# Substitutions in a minibinder against Diflavin flavoprotein A 1

The target is Diflavin flavoprotein A 1 from Planctomycetia, or possibly one domain of it.

Target sequence: MSDPLPVLGRVPSGIFILTIGRGERATGMLASWVMQAGFEPPCVTVAVKRGRYVAEWLAAGEPFVLNVVGEKQHQFLKQFGKGFEPGEAAFEGVDVEAASNGVPALVGVVGRLECLPVSHVDSGDHLIFLATVTGGELSSAELPPMVHVRKSGANY

Starting binder: SSEEEIERRVEEFRKEVQLLIDVIEKYRKLKRVKELEEAKKKVKRVIRKYRKLSKEVRKKVRKDFKEAMKAYTDFFLYFEENKDKIEEELR

All structures and changes in binding described here come from computation, not from experiment.

## 1. E81W

E81W is expected to reduce affinity sharply. In the starting design, E81 on binder helix 3 forms a salt bridge with target R22. With tryptophan there, the binder cannot be placed reliably on the target. Trading a complementary charge for a bulky neutral ring is a plausible cause, and the starting design stays.

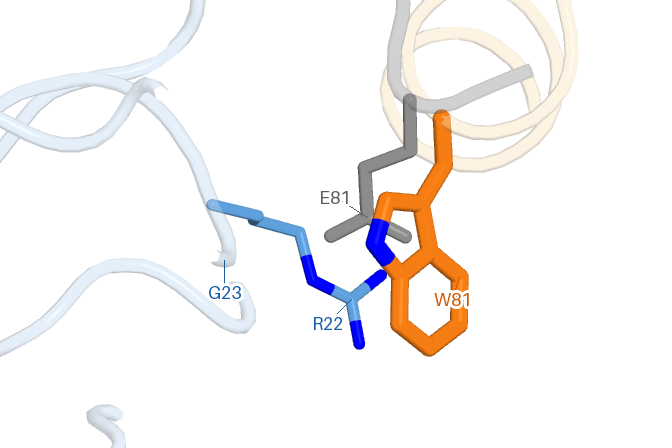
Binder substitution E81W near target R22 and G23, with the old side chain gray, the new one orange and target residues blue. Each close-up shows one of several predicted models, with close polar atoms joined by dashes; the description keeps to bonds found in a majority of the models.

## 2. Y50R/R58L/D74E/E80L

Together, Y50R/R58L/D74E/E80L are expected to reduce affinity greatly. Binder Y50, on helix 2, originally hydrogen-bonds to target E40 and rests against P41. On helix 3, R58 also touches target E40, E80 pairs with target R25, and D74 has no lasting contact. The variant has no dependable binding geometry and is dropped, with no single substitution identifiable as the cause.

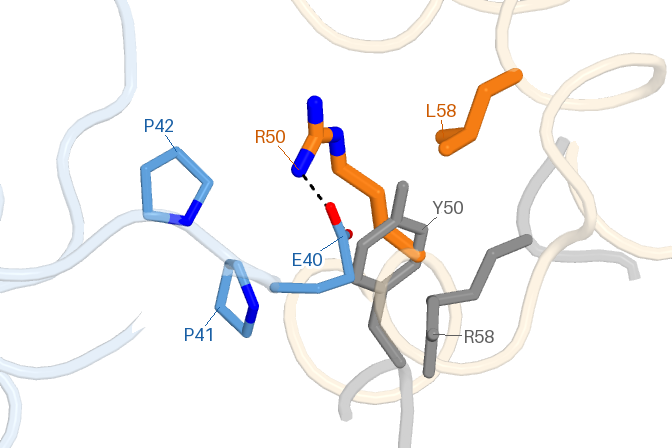
Binder substitutions Y50R/R58L with target E40, P41 and P42.

## 3. K66Y

K66Y is expected to enhance affinity. The lysine on binder helix 3 has no stable partner, whereas the tyrosine lies against target T134. Its ring probably covers surface that a flexible, charged side chain leaves exposed. This variant becomes the best design so far.

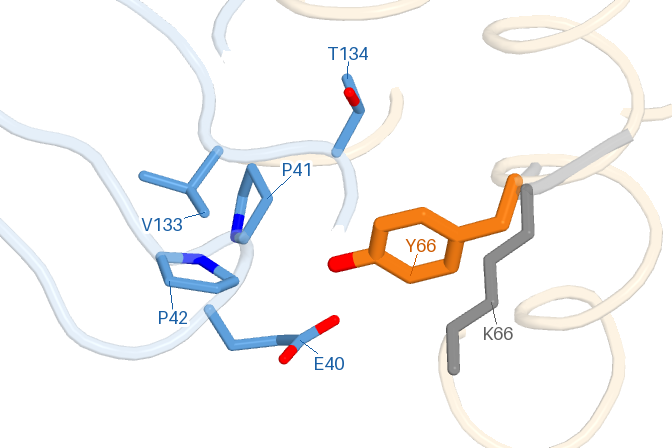
Binder substitution K66Y with target E40, P41, P42, V133 and T134.

## 4. E37K/R51N

A large reduction in affinity is expected from E37K/R51N. Both positions lie on binder helix 2, where E37 makes no steady contact and R51 leans on target P41. Asparagine may be too short to replace arginine there, but the modelled complex is too uncertain to show this, and the charge reversal at 37 could also matter. Neither substitution is kept.

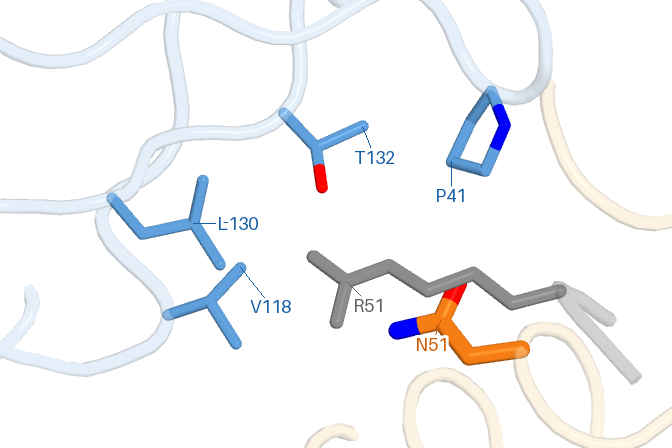
Binder substitution R51N with target P41, V118, L130 and T132.

## 5. R28K/Y50L/Y66E/E81K

The variant R28K/Y50L/Y66E/E81K is expected to reduce affinity severely. Binder R28, on helix 1, is outside the interface. The other substitutions remove the binder rings that meet target E40, P41 and T134, and put a positive charge where E81 paired with target R22. Any of these could explain why no convincing complex emerges, and the K66Y design stands.

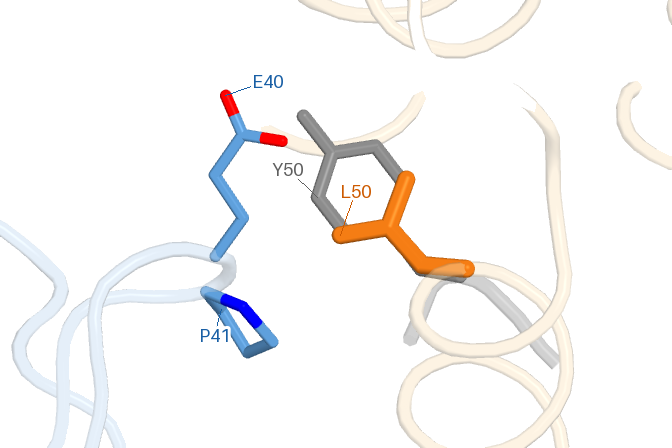
Binder substitution Y50L with target E40 and P41.

## 6. M69L/L77N

M69L/L77N, both on helix 3, are expected to reduce affinity. Leucine at binder position 69 preserves the contact with target T134. Binder L77 touches target R22, P63, G102 and V103, while asparagine retains only R22 and adds a hydrogen bond to the target's N101 backbone.

Elsewhere, binder K44 gains a hydrogen bond to the backbone of target V118, but binder I47, Y66 and F76 lose target V118, T134 and A60, respectively. The new polar bonds apparently do not repay the lost packing, and the pair is discarded.

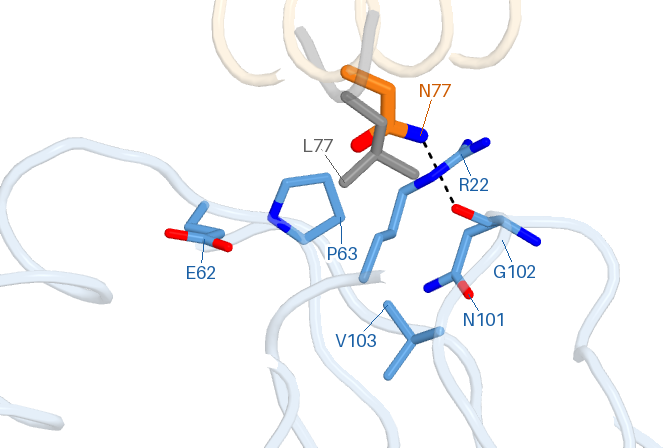
Binder substitution L77N with target R22, P63, N101, G102 and V103.

## 7. K44R/R58Y/F76L/E81P

With K44R/R58Y/F76L/E81P, affinity is expected to be much reduced. Beforehand, binder K44 grazes target V118, R58 meets target E40, and F76 spreads across the target stretch from A60 to P63. Leucine offers less surface than that ring, and proline at 81 both removes the partner of target R22 and may distort helix 3. These remain guesses because the binder's placement is unresolved, and the variant is set aside.

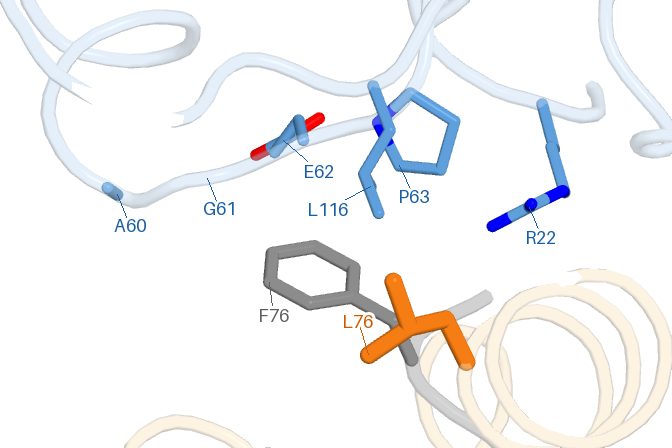
Binder substitution F76L with target A60, G61, E62 and P63.

## 8. R58F

On its own, R58F is expected to reduce affinity. Phenylalanine on helix 3 still touches target E40, though binder F76 loses contact with target A60. A positive side chain probably suits the acidic E40 better than a nonpolar ring does, even without a salt bridge. Arginine stays.

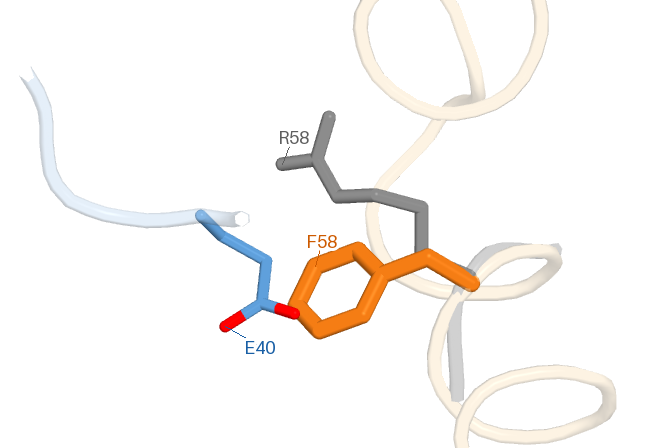
Binder substitution R58F with target E40.

## 9. L77V

L77V is expected to reduce affinity substantially. Valine reaches target R22 but no longer P63, G102 or V103. The effect spreads, as binder R51, R58 and Y66 lose their packing against target P41, E40 and T134, respectively. Hydrophobic character alone seems insufficient here without reach, and valine is also less favorable in a helix. The best design so far is unchanged.

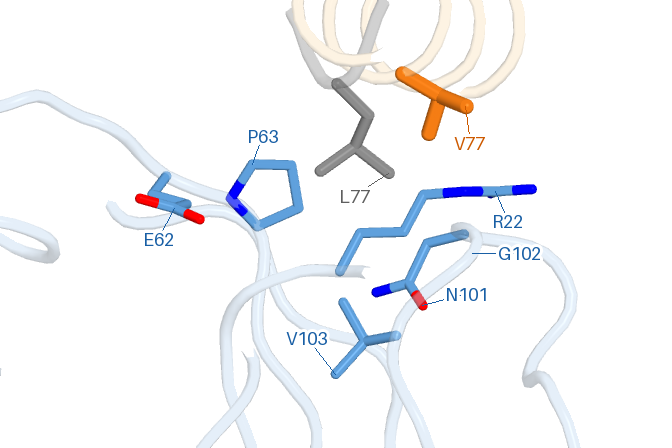
Binder substitution L77V with target R22, P63, G102 and V103.

## 10. K42R/T73I/L77F/E88K

Together, K42R/T73I/L77F/E88K are expected to enhance affinity. On helix 3, I73 keeps threonine's contacts with target P63 and N101 and extends to T134. Binder F77 covers target R22, P63 and V103, although its G102 contact goes, as does that between binder F76 and target A60.

Binder positions 42 and 88 have no steady partner before or after. Fuller nonpolar packing at 73 and 77 is therefore the likeliest explanation, though neither change is tested alone. All four substitutions are carried forward.

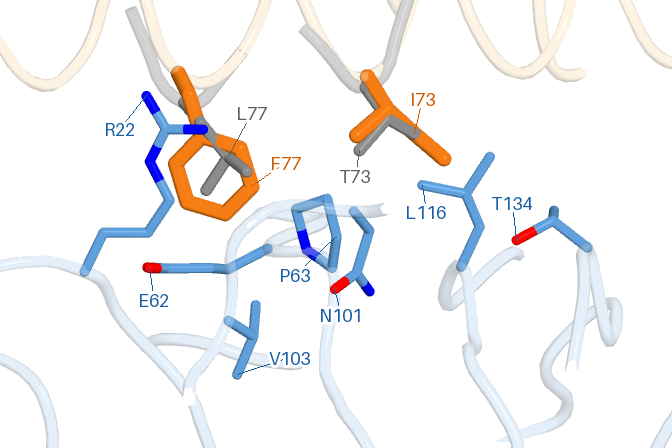
Binder substitutions T73I/L77F with target R22, P63, N101, V103 and T134.

## 11. Y50F/R51E/Y72W/I73V

Y50F/R51E/Y72W/I73V is expected to reduce affinity markedly. Much of the packing survives: binder F50 and E51 still meet target P41, and W72, like the tyrosine before it, meets target L116. However, F50 lacks the hydroxyl that bonded to target E40, V73 falls short of target T134, and binder K40 loses its hydrogen bond to the target's A60 backbone.

Binder E51 may also be unwelcome near an acidic loop. A new salt bridge from binder R58 to target E40 apparently cannot compensate, and the set is rejected.

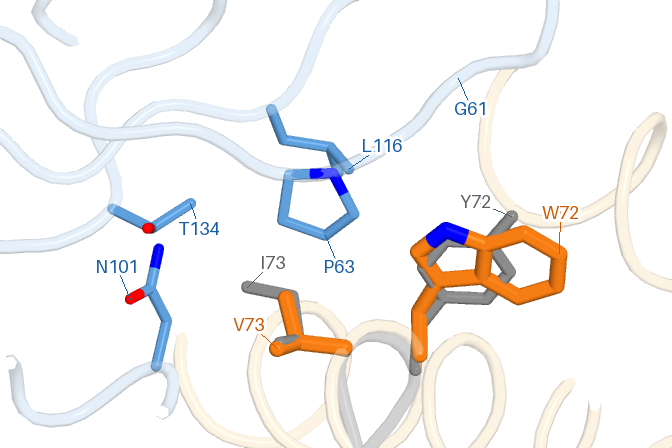
Binder substitutions Y72W/I73V with target P63, N101, L116 and T134.

## 12. F65Y/F77M

Reduced affinity is expected for F65Y/F77M. On helix 3, Y65 retains the contact with target P41 and adds a hydrogen bond to target T132. Binder M77 holds target R22 and P63 but lets go of V103, as asparagine and valine did. That shared loss points toward position 77, although a cost from Y65 cannot be excluded. Both phenylalanines remain.

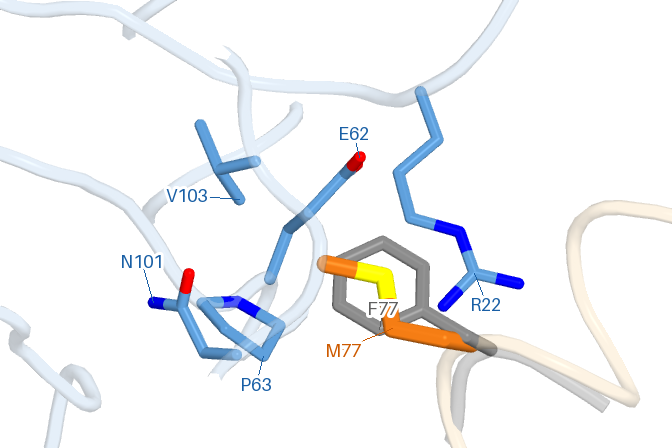
Binder substitution F77M with target R22, P63 and V103.

## 13. R58N/R62L/Y66W/E81Y

The helix 3 substitutions R58N/R62L/Y66W/E81Y are expected to reduce affinity strongly. Some contacts grow: binder W66 reaches target P42 and V133 as well as T134, and binder Y81 lies against target R22, R25 and E62, hydrogen-bonding to E62 and the R22 backbone.

Yet the salt bridges from binder R62 to target E40 and binder E81 to target R22 disappear. Binder N58 only brushes E40, and binder K40 loses its bond to target A60. The lost polar interactions seem to outweigh the added surface, and the variant is not kept.

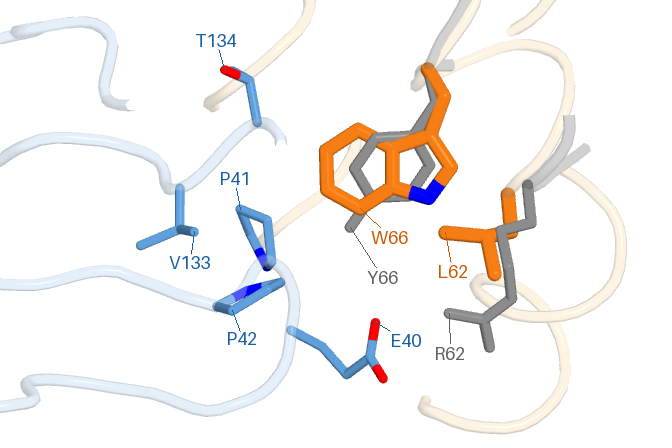
Binder substitutions R62L/Y66W with target E40, P42, V133 and T134.

## 14. E35L/E80R

The pair E35L/E80R is expected to enhance affinity. Position 35, on binder helix 2, makes no regular target contact with either side chain. On helix 3, E80 by now hardly reaches target R25, whereas R80 rests against it, bringing like charges close.

Arginines can stack despite their charge, and removing E80 may relieve repulsion from target E62, its neighbor in the starting design. Still, the contacts do not clearly explain the gain, and L35 could contribute indirectly. Both substitutions enter the best design so far.

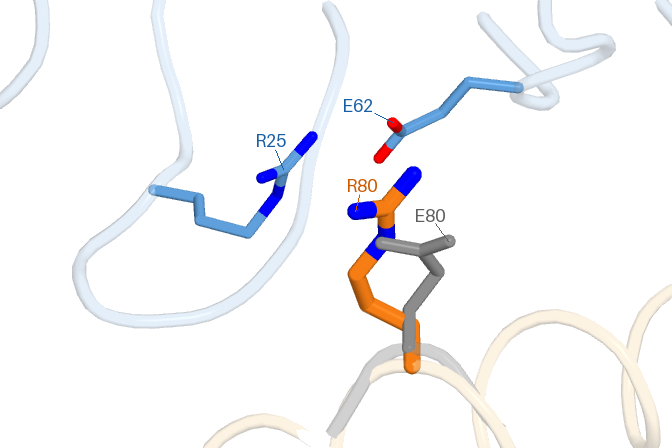
Binder substitution E80R with target R25 and E62.

## 15. V33E/D74E

V33E/D74E is expected to leave affinity essentially unchanged. Neither binder position, on helices 2 and 3 respectively, engages the target consistently before or after, which fits the neutral result. The substitutions are not adopted.

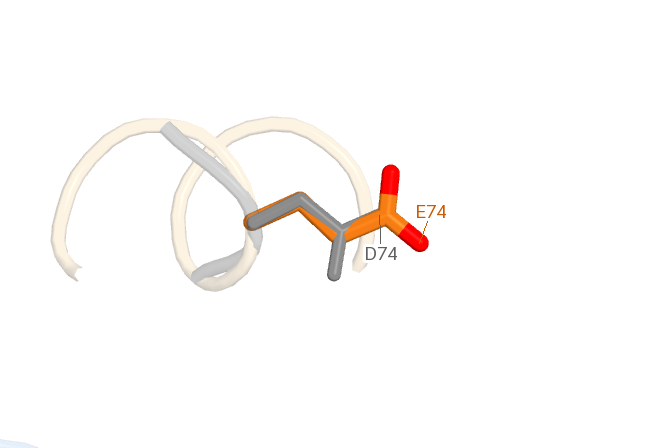
Binder substitution D74E, with no target residue near enough to be drawn.

## 16. R62L/K88L

A steep reduction in affinity is expected with R62L/K88L. Leucine at binder position 62 gives up the salt bridge with target E40, while position 88 remains out of contact. Binder Y50 also loses its packing against E40, and F77 slips from target V103, although binder Y66 regains target T134. As in variant 13, losing R62 is a likely cause, but it is never changed alone. The variant is discarded.

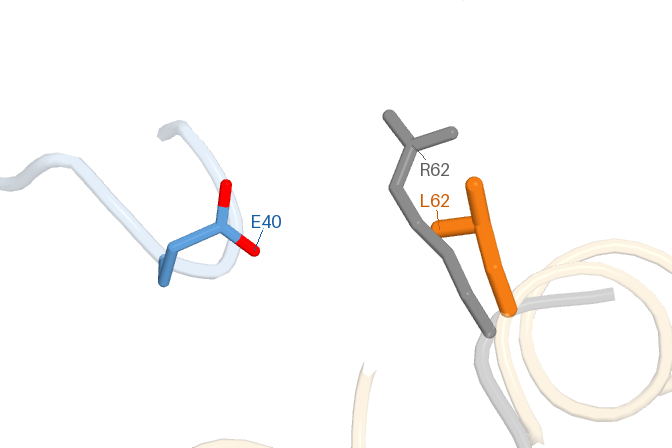
Binder substitution R62L with target E40.

## The final design and what the target wants

The best design overall is variant 14, which carries E35L/K42R/K66Y/T73I/L77F/E80R/E88K. Its interface is modelled with confidence, and these substitutions together are expected to enhance affinity greatly over the start.

Final binder: SSEEEIERRVEEFRKEVQLLIDVIEKYRKLKRVKLLEEAKKRVKRVIRKYRKLSKEVRKKVRKDFYEAMKAYIDFFFYFRENKDKIEKELR

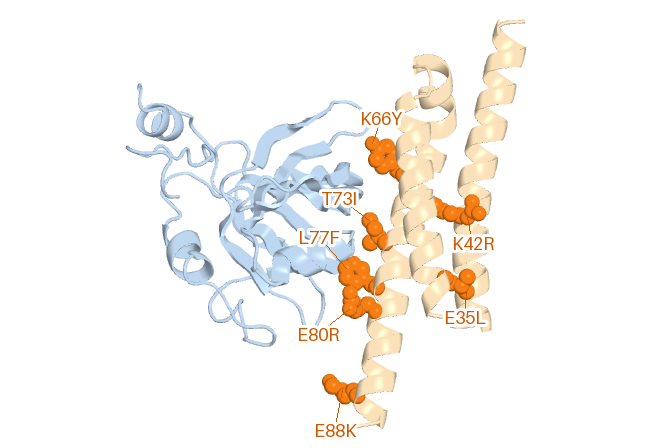
The whole final complex, with the target pale blue, the binder pale orange and side chains that differ from the start as orange spheres.

The predictions favor a nonpolar face on helix 3 with complementary charges at either end. At one end, target E40 is best served by binder R62, R58 and the hydroxyl of Y50, while Y50, R51 and F65 surround target P41. At the other, binder E81 pairs with target R22, and R80 is accommodated beside target R25.

Between them, the favored side chains are large and hydrophobic: I73, F76 and F77 around target P63, with F77 reaching target V103. Binder M69 and Y72 cover target T134 and L116, while K40 and K44 on helix 2 meet target A60 and V118. Tyrosine is favored over lysine at binder position 66, although its T134 contact does not persist in the final model.

The predictions disfavor short or polar residues at binder position 77, and variants that strip the charge from 58, 62 or 81 or the hydroxyl from 50. Extra hydrogen bonds or larger rings elsewhere are not predicted to make up for those losses.